A tyrosine sits in the middle of the site on this target, an ESX-1 secretion-associated protein from Micromonosporaceae. It projects from a helix among largely nonpolar neighbors, offering a ring to pack against and a hydroxyl for hydrogen bonding.

The target's sequence: MTGGSGDGFTVDPTALESFSKTSYARADDFDEIRGRLRDGAVGRSSFGIMPASFTLYEQYESCLDECLQALADGSEVMEVIADAVTAERDSYVNSDAAAQARFGG

The starting design, an 88-residue minibinder: SSSDEFFESLSPEVREMIQLIFIAEPLFEVAAFLEEAIEKGEKLPKSEKKAIKKDLKEFKKILKDMDSEEAKTAKELIKYLEKELDKQ

The predicted pose of the binder on its target:
Amino acid sequence: MTGGSGDGFTVDPTALESFSKTSYARADDFDEIRGRLRDGAVGRSSFGIMPASFTLYEQYESCLDECLQALADGSEVMEVIADAVTAERDSYVNSDAAAQARFGG
Amino acid sequence: SSSDEFFESLSPEVREMIQLIFIAEPLFEVAAFLEEAIEKGEKLPKSEKKAIKKDLKEFKKILKDMDSEEAKTAKELIKYLEKELDKQ
Repeated sequence: MTGGSGDGFTVDPTALESFSKTSYARADDFDEIRGRLRDGAVGRSSFGIMPASFTLYEQYESCLDECLQALADGSEVMEVIADAVTAERDSYVNSDAAAQARFGG
Repeated sequence: SSSDEFFESLSPEVREMIQLIFIAEPLFEVAAFLEEAIEKGEKLPKSEKKAIKKDLKEFKKILKDMDSEEAKTAKELIKYLEKELDKQ
């Protein structure tokens, strides 16, 4: 809640840093769920030839593949966002420091 | 917890897929367990049958309002397993 000089005119670097940390945490959340799904995955060879389960296994395998990809994509998006926000925060801090030094700060 | 908030923030379709995956995996284990018992001519202990029936009932509860083909197939497998379990 530390603010700049007015509504919407300045960006608080602390808010950008917090947002970036949250975005990285979300990427970790995606990776955690993805890891749990991958670790629990059942292969066709891990059980017998029960006819009642055959159709579900094929559906399960396709669903798992889709879900793992969606979670990987979500993680990547969150990391890209976090990186971009960090770069923006750094740009603001460097510009402010440069302006201060120029005016005899 | 933050993990619960994150899961709830996912789209309903992704949440359903994750739930279906977590239900399907133990169903395969139950199916394999029953198949092995049937092949060996073994009877399951009463307490083990009760525990499996409890798990199947909980899975049906989660699946109740899902309409996907995967959920329908899971419900059919559960019905089959319940019938086989009653024979044990």

That tyrosine is the target's Y60. The binder lays helix 2 across it, while helix 1 meets the target near F30 and helix 4 near L56. Every structure and binding outcome here comes from computation, not experiment.

Problem: What does I21S do in the middle of the binder's helix 2?

Solution: Predicted affinity is far lower than for the starting design. The isoleucine nestles among the target's L37, Y60, C63, L64 and C67, whereas the mutant has no reliable binding pose. A small, polar serine probably leaves this greasy hollow unfilled.

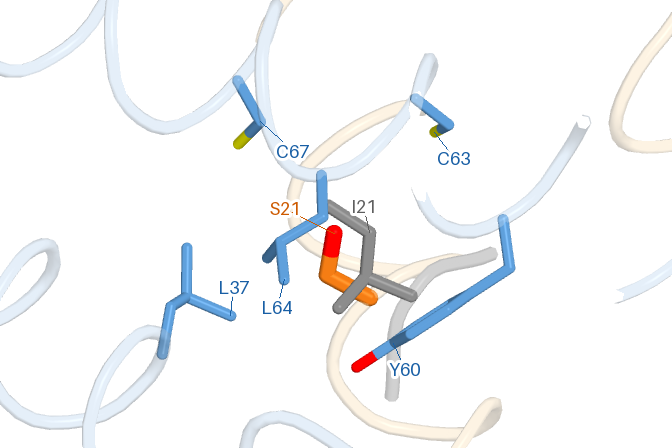
I21S, with the old side chain in gray, the new one in orange, and target residues L37, Y60, C63, L64 and C67 in blue. In every panel, a dashed line is a polar contact in that particular model; a bond that most other predictions lack is treated as absent in the text.

Problem: How does F6I in helix 1 fare together with I18V in helix 2?

Solution: This mutant is predicted to bind far worse. The binder's F6 normally covers the target's R26, D29, F30 and I33, and I18 meets target L37 and C67. Both replacements are smaller, so lost packing is plausible, but no trustworthy pose emerges and neither mutation can be singled out.

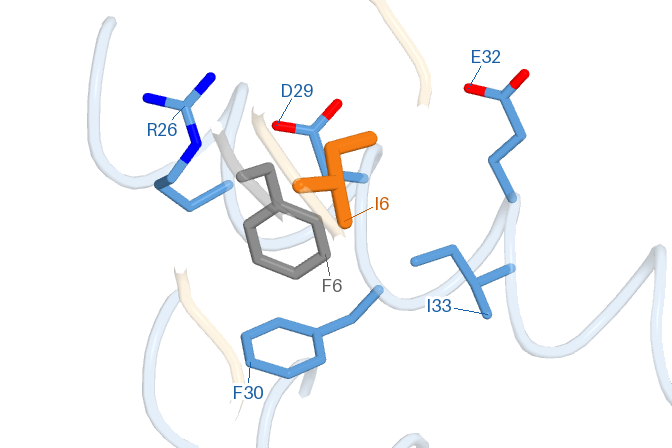
F6I, laid onto the earlier design's pose, beside target R26, D29, F30, E32 and I33.

Problem: What about F6R, paired with L77I in helix 4?

Solution: The pair is computed to be strongly unfavorable. It puts a charge in place of the helix 1 ring and reshapes a side chain that rests on target A52 and S53. The mutant cannot be placed with confidence, leaving its contacts unknown. The starting design remains the running best.

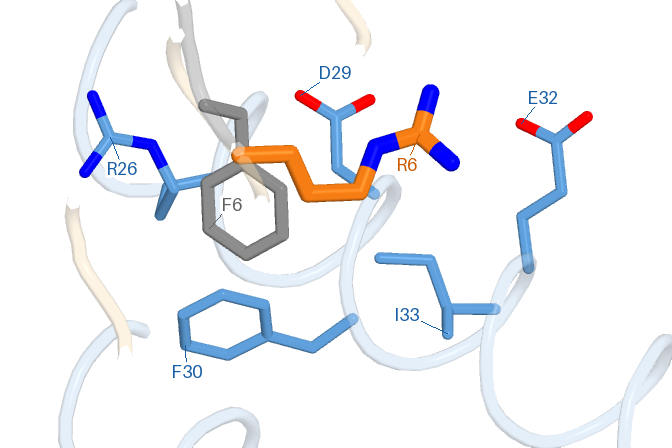
F6R near target R26, D29, F30, E32 and I33.

Problem: What happens when E70L removes a charge from helix 4?

Solution: Predicted affinity is higher, and this mutant becomes the running best. Glutamate touches only the target's Q59, while leucine also reaches L56, Y60 and C63. Covering that mostly nonpolar patch appears to outweigh losses nearby, where binder A74 leaves target L56 and binder L77 leaves target S53.

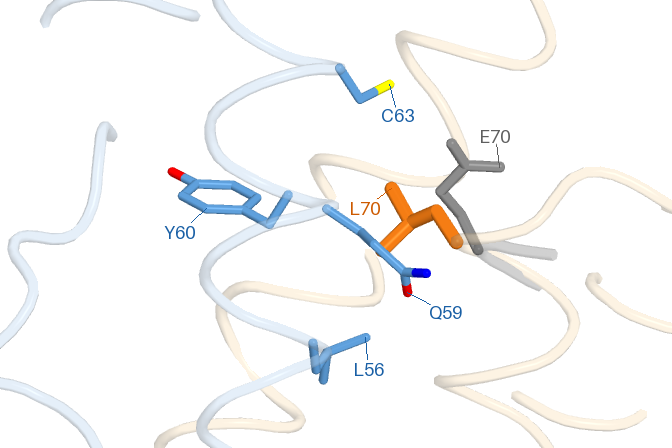
E70L with target L56, Q59, Y60 and C63.

Problem: With E70L in place, what does F6R do alone?

Solution: It is predicted to be harmful. Arginine keeps contact with target D29 and forms a salt bridge to target E32, but gives up R26, F30 and I33. Although the binder's S9 picks up target R26, the new contacts seem a poor trade for an aromatic ring on nonpolar side chains.

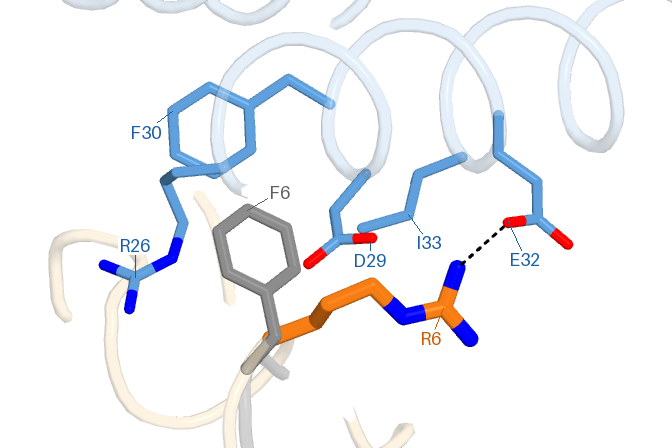
F6R alongside target R26, D29, F30, E32 and I33.

Problem: How do A32Q and E35T, both late in helix 2, affect binding?

Solution: Together they lower predicted affinity. The binder's E35 lies against target G48 and M50 and hydrogen-bonds to the loop backbone at I49 and M50. The shorter threonine retains only packing with M50. Glutamine settles against target S46, which alanine merely grazes. The missing hydrogen bonds may explain the result, though neither mutation is tested alone.

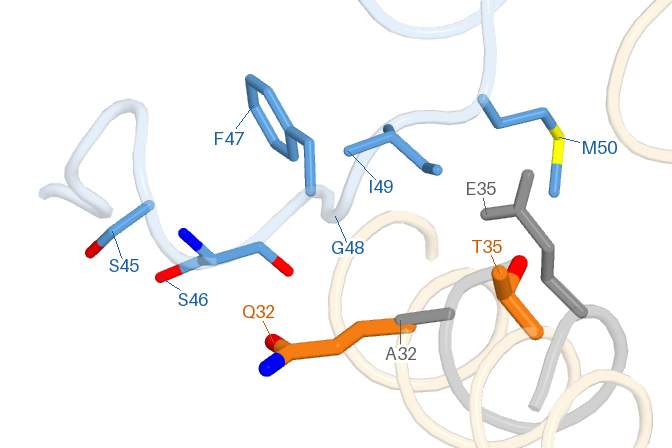
E35T and A32Q beside the target stretch from S45 to M50.

Problem: What comes of combining F22E and A31S in helix 2?

Solution: The mutant is predicted to bind better, so both mutations join the running best. Glutamate preserves phenylalanine's contact with target L37 and adds a salt bridge to R36, chemistry that suits a spot where nonpolar surface meets positive charge. Serine, like alanine, only brushes target M50 and S53, and binder E25 gains contact with target G40. The salt bridge is a tempting explanation, but its contribution is not isolated.

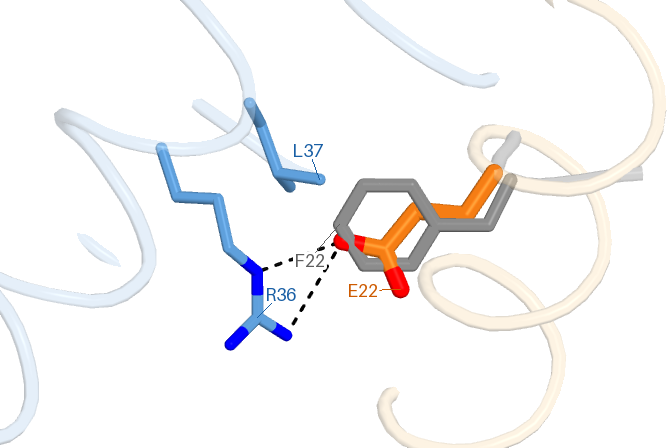
F22E with target R36 and L37.

Problem: Does an aromatic ring in helix 4, through L70F, make a difference?

Solution: Predicted affinity is about the same, and the running best keeps leucine. Both side chains cover target L56, Q59, Y60 and C63, suggesting that either hydrophobic shape will serve. Extra contacts elsewhere, including binder I21 with target Y60, bring no clear benefit.

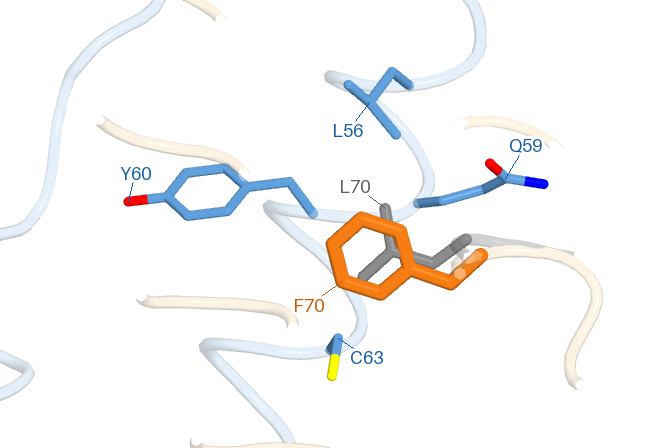
L70F against target L56, Q59, Y60 and C63.

Problem: What does V14I do near the start of helix 2?

Solution: It is computed to be neutral and is not carried forward. Valine only skims the target's C67, A70 and L71, and isoleucine does likewise despite its extra carbon.

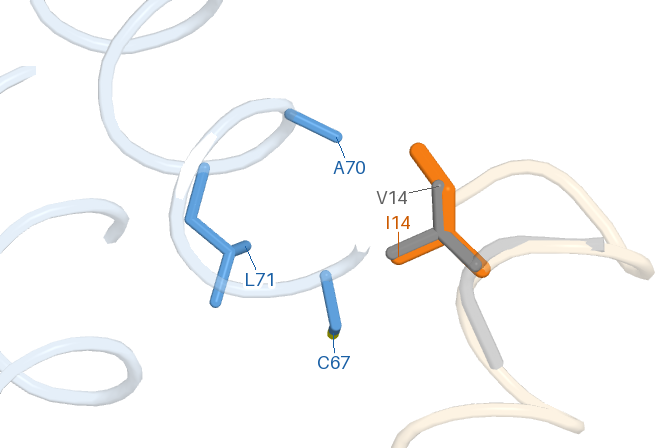
V14I near target C67, A70 and L71.

Problem: How does the binder respond to F28V in helix 2?

Solution: The mutation is predicted to be harmless, with no gain to displace the running best. Phenylalanine spans target V42, F47, L56, Y57 and Y60, whereas valine reaches just S46 and F47. The binder's E25 and E35 also lose contacts, including a hydrogen bond from E35 to the target backbone. The contacts do not explain why this costs so little.

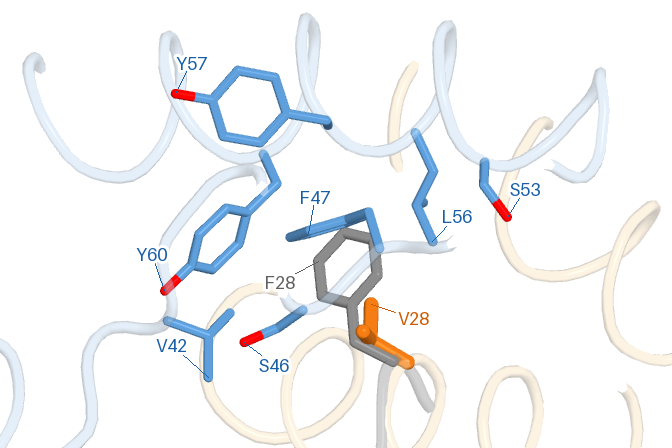
F28V among target V42, S46, F47, S53, L56, Y57 and Y60.

Problem: And what about I18A, earlier in the same helix?

Solution: This mutant is predicted to bind worse. In the running best, isoleucine presses against target I33 and L37, while alanine scarcely reaches L37 and C67. The binder's V14 gains contact with target L71, but that apparently cannot replace the missing nonpolar bulk.

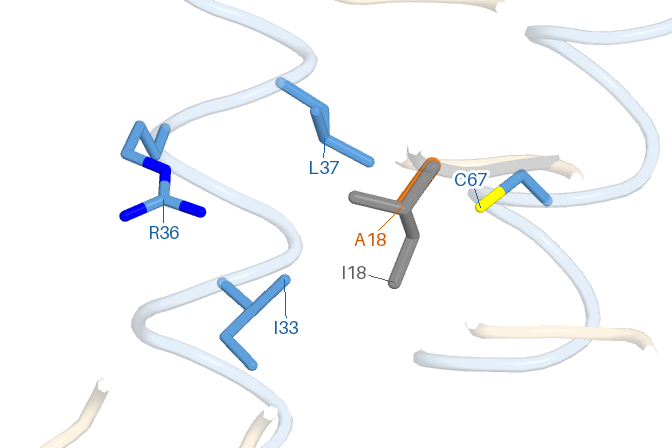
I18A with target I33, R36, L37 and C67.

Problem: What is the effect of S31I in helix 2 plus L70N in helix 4?

Solution: The combination is computed to be unfavorable. Isoleucine finds target F47, but asparagine keeps only C63 from leucine's patch on the target. Among other shifts, binder E25 loses its hydrogen bond to target Y60, while binder E35 gains one to the backbone of target G48. A nonpolar preference at binder position 70 would fit all the residues tried there, although S31I may share the blame.

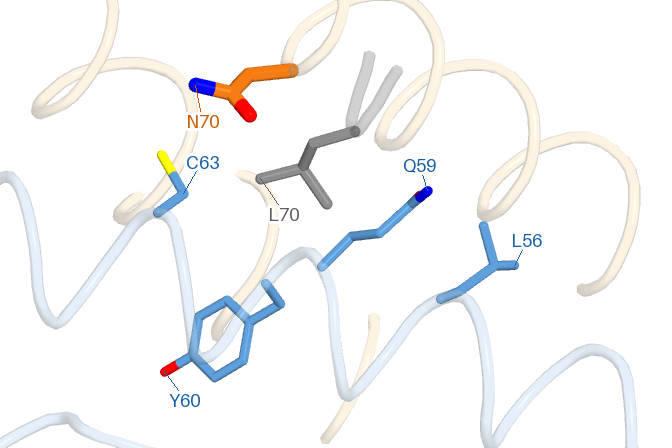
L70N beside target L56, Q59, Y60 and C63.

Problem: What happens when I21W brings a larger side chain to helix 2?

Solution: Predicted affinity is much lower. Isoleucine fits among target L37, C63, L64 and C67, but the tryptophan mutant yields no dependable pose. Taken with I21S, this suggests a hollow that needs nonpolar filling yet has limited room.

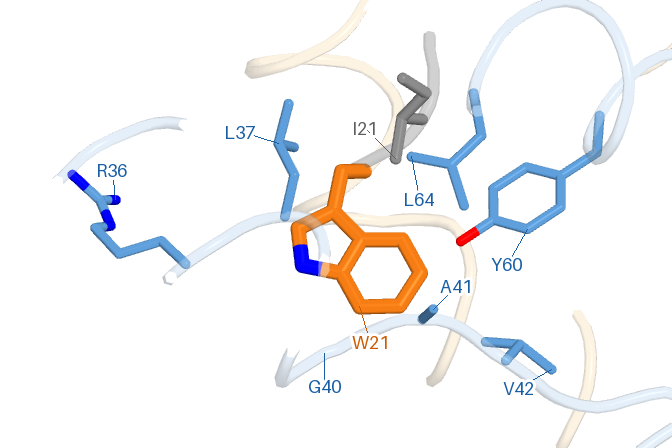
I21W with target R36, L37, G40, A41, V42, Y60 and L64.

Problem: How does L77S play out in helix 4?

Solution: It is predicted to be helpful and enters the running best. By this stage leucine makes only glancing contact with target M50, S53 and L56, and serine likewise just brushes M50 and L56. Binder S31 gains packing with target M50, while binder E35 loses both its packing and its hydrogen bond there, and binder L70 leaves target L56. These shifts offer no clear reason for the gain.

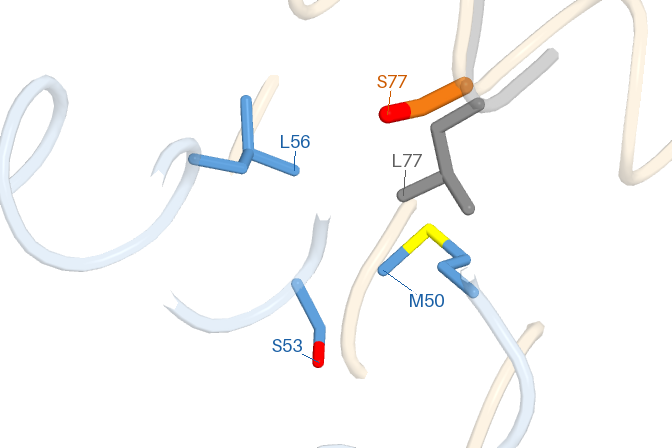
L77S near target M50, S53 and L56.

Problem: Does adding a charge to helix 2 with A32D matter?

Solution: Predicted binding is essentially unchanged, so alanine stays. It has no consistent partner on the target, and aspartate only grazes target G48, probably leaving the charge in solvent.

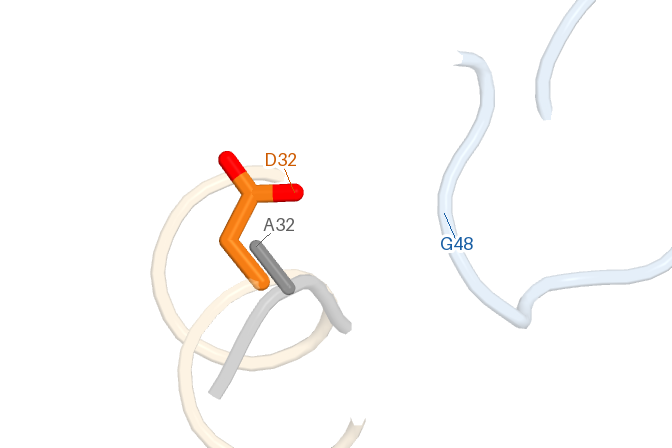
A32D beside target G48.

Problem: What does T73Y do in helix 4?

Solution: The mutant is predicted to bind about as well as the running best and is not kept. Threonine touches target L56 and hydrogen-bonds to Q59. Tyrosine lies across target T55, L56 and Q59 without that bond, and binder E69 also meets target Q59. The added packing and lost bond may roughly cancel.

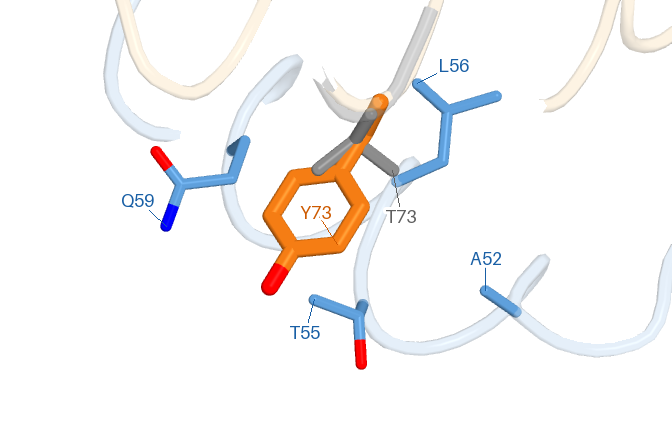
T73Y with target A52, T55, L56 and Q59.

The best design overall carries F22E, A31S, E70L and L77S, and it is predicted to bind far better than the start, with a confidently modelled interface.

Its sequence: SSSDEFFESLSPEVREMIQLIEIAEPLFEVSAFLEEAIEKGEKLPKSEKKAIKKDLKEFKKILKDMDSELAKTAKESIKYLEKELDKQ

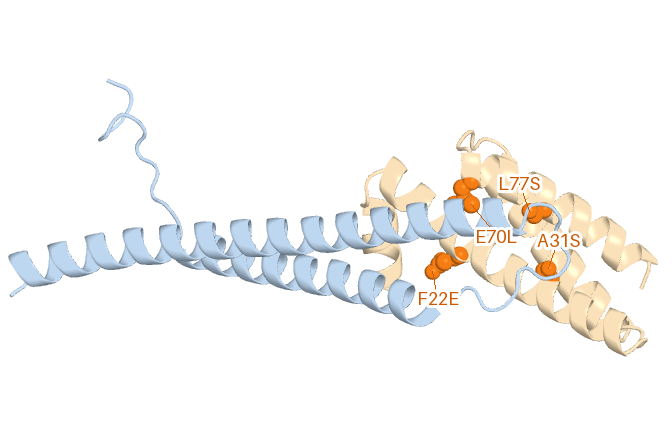
The whole final complex, with the target in pale blue, the binder in pale orange, and side chains that differ from the start as orange spheres.

What does this target want from a binder? The predictions favor well-fitted nonpolar side chains along its helices: a phenylalanine at binder position 6 over target F30 and I33, isoleucines at 18 and 21 around target L37, and leucine or phenylalanine at 70 beside target Y60 and C63.

Around that core, the favored design is more polar. Its E22 pairs with target R36 and its S31 hydrogen-bonds to the backbone of target I49, though the two are only introduced together. Its E25, never varied, hydrogen-bonds to target Y60, and its E35 rests on the target loop at G48 and I49. Serine is preferred to leucine at binder position 77 for unclear reasons, while positions 14, 28, 32 and 73 tolerate the single mutations tried.

The predictions argue against serine or tryptophan at binder position 21, alanine at 18, and arginine at 6, even with the salt bridge it brings. They also counsel caution about shortening the binder's E35 or putting a polar side chain at position 70.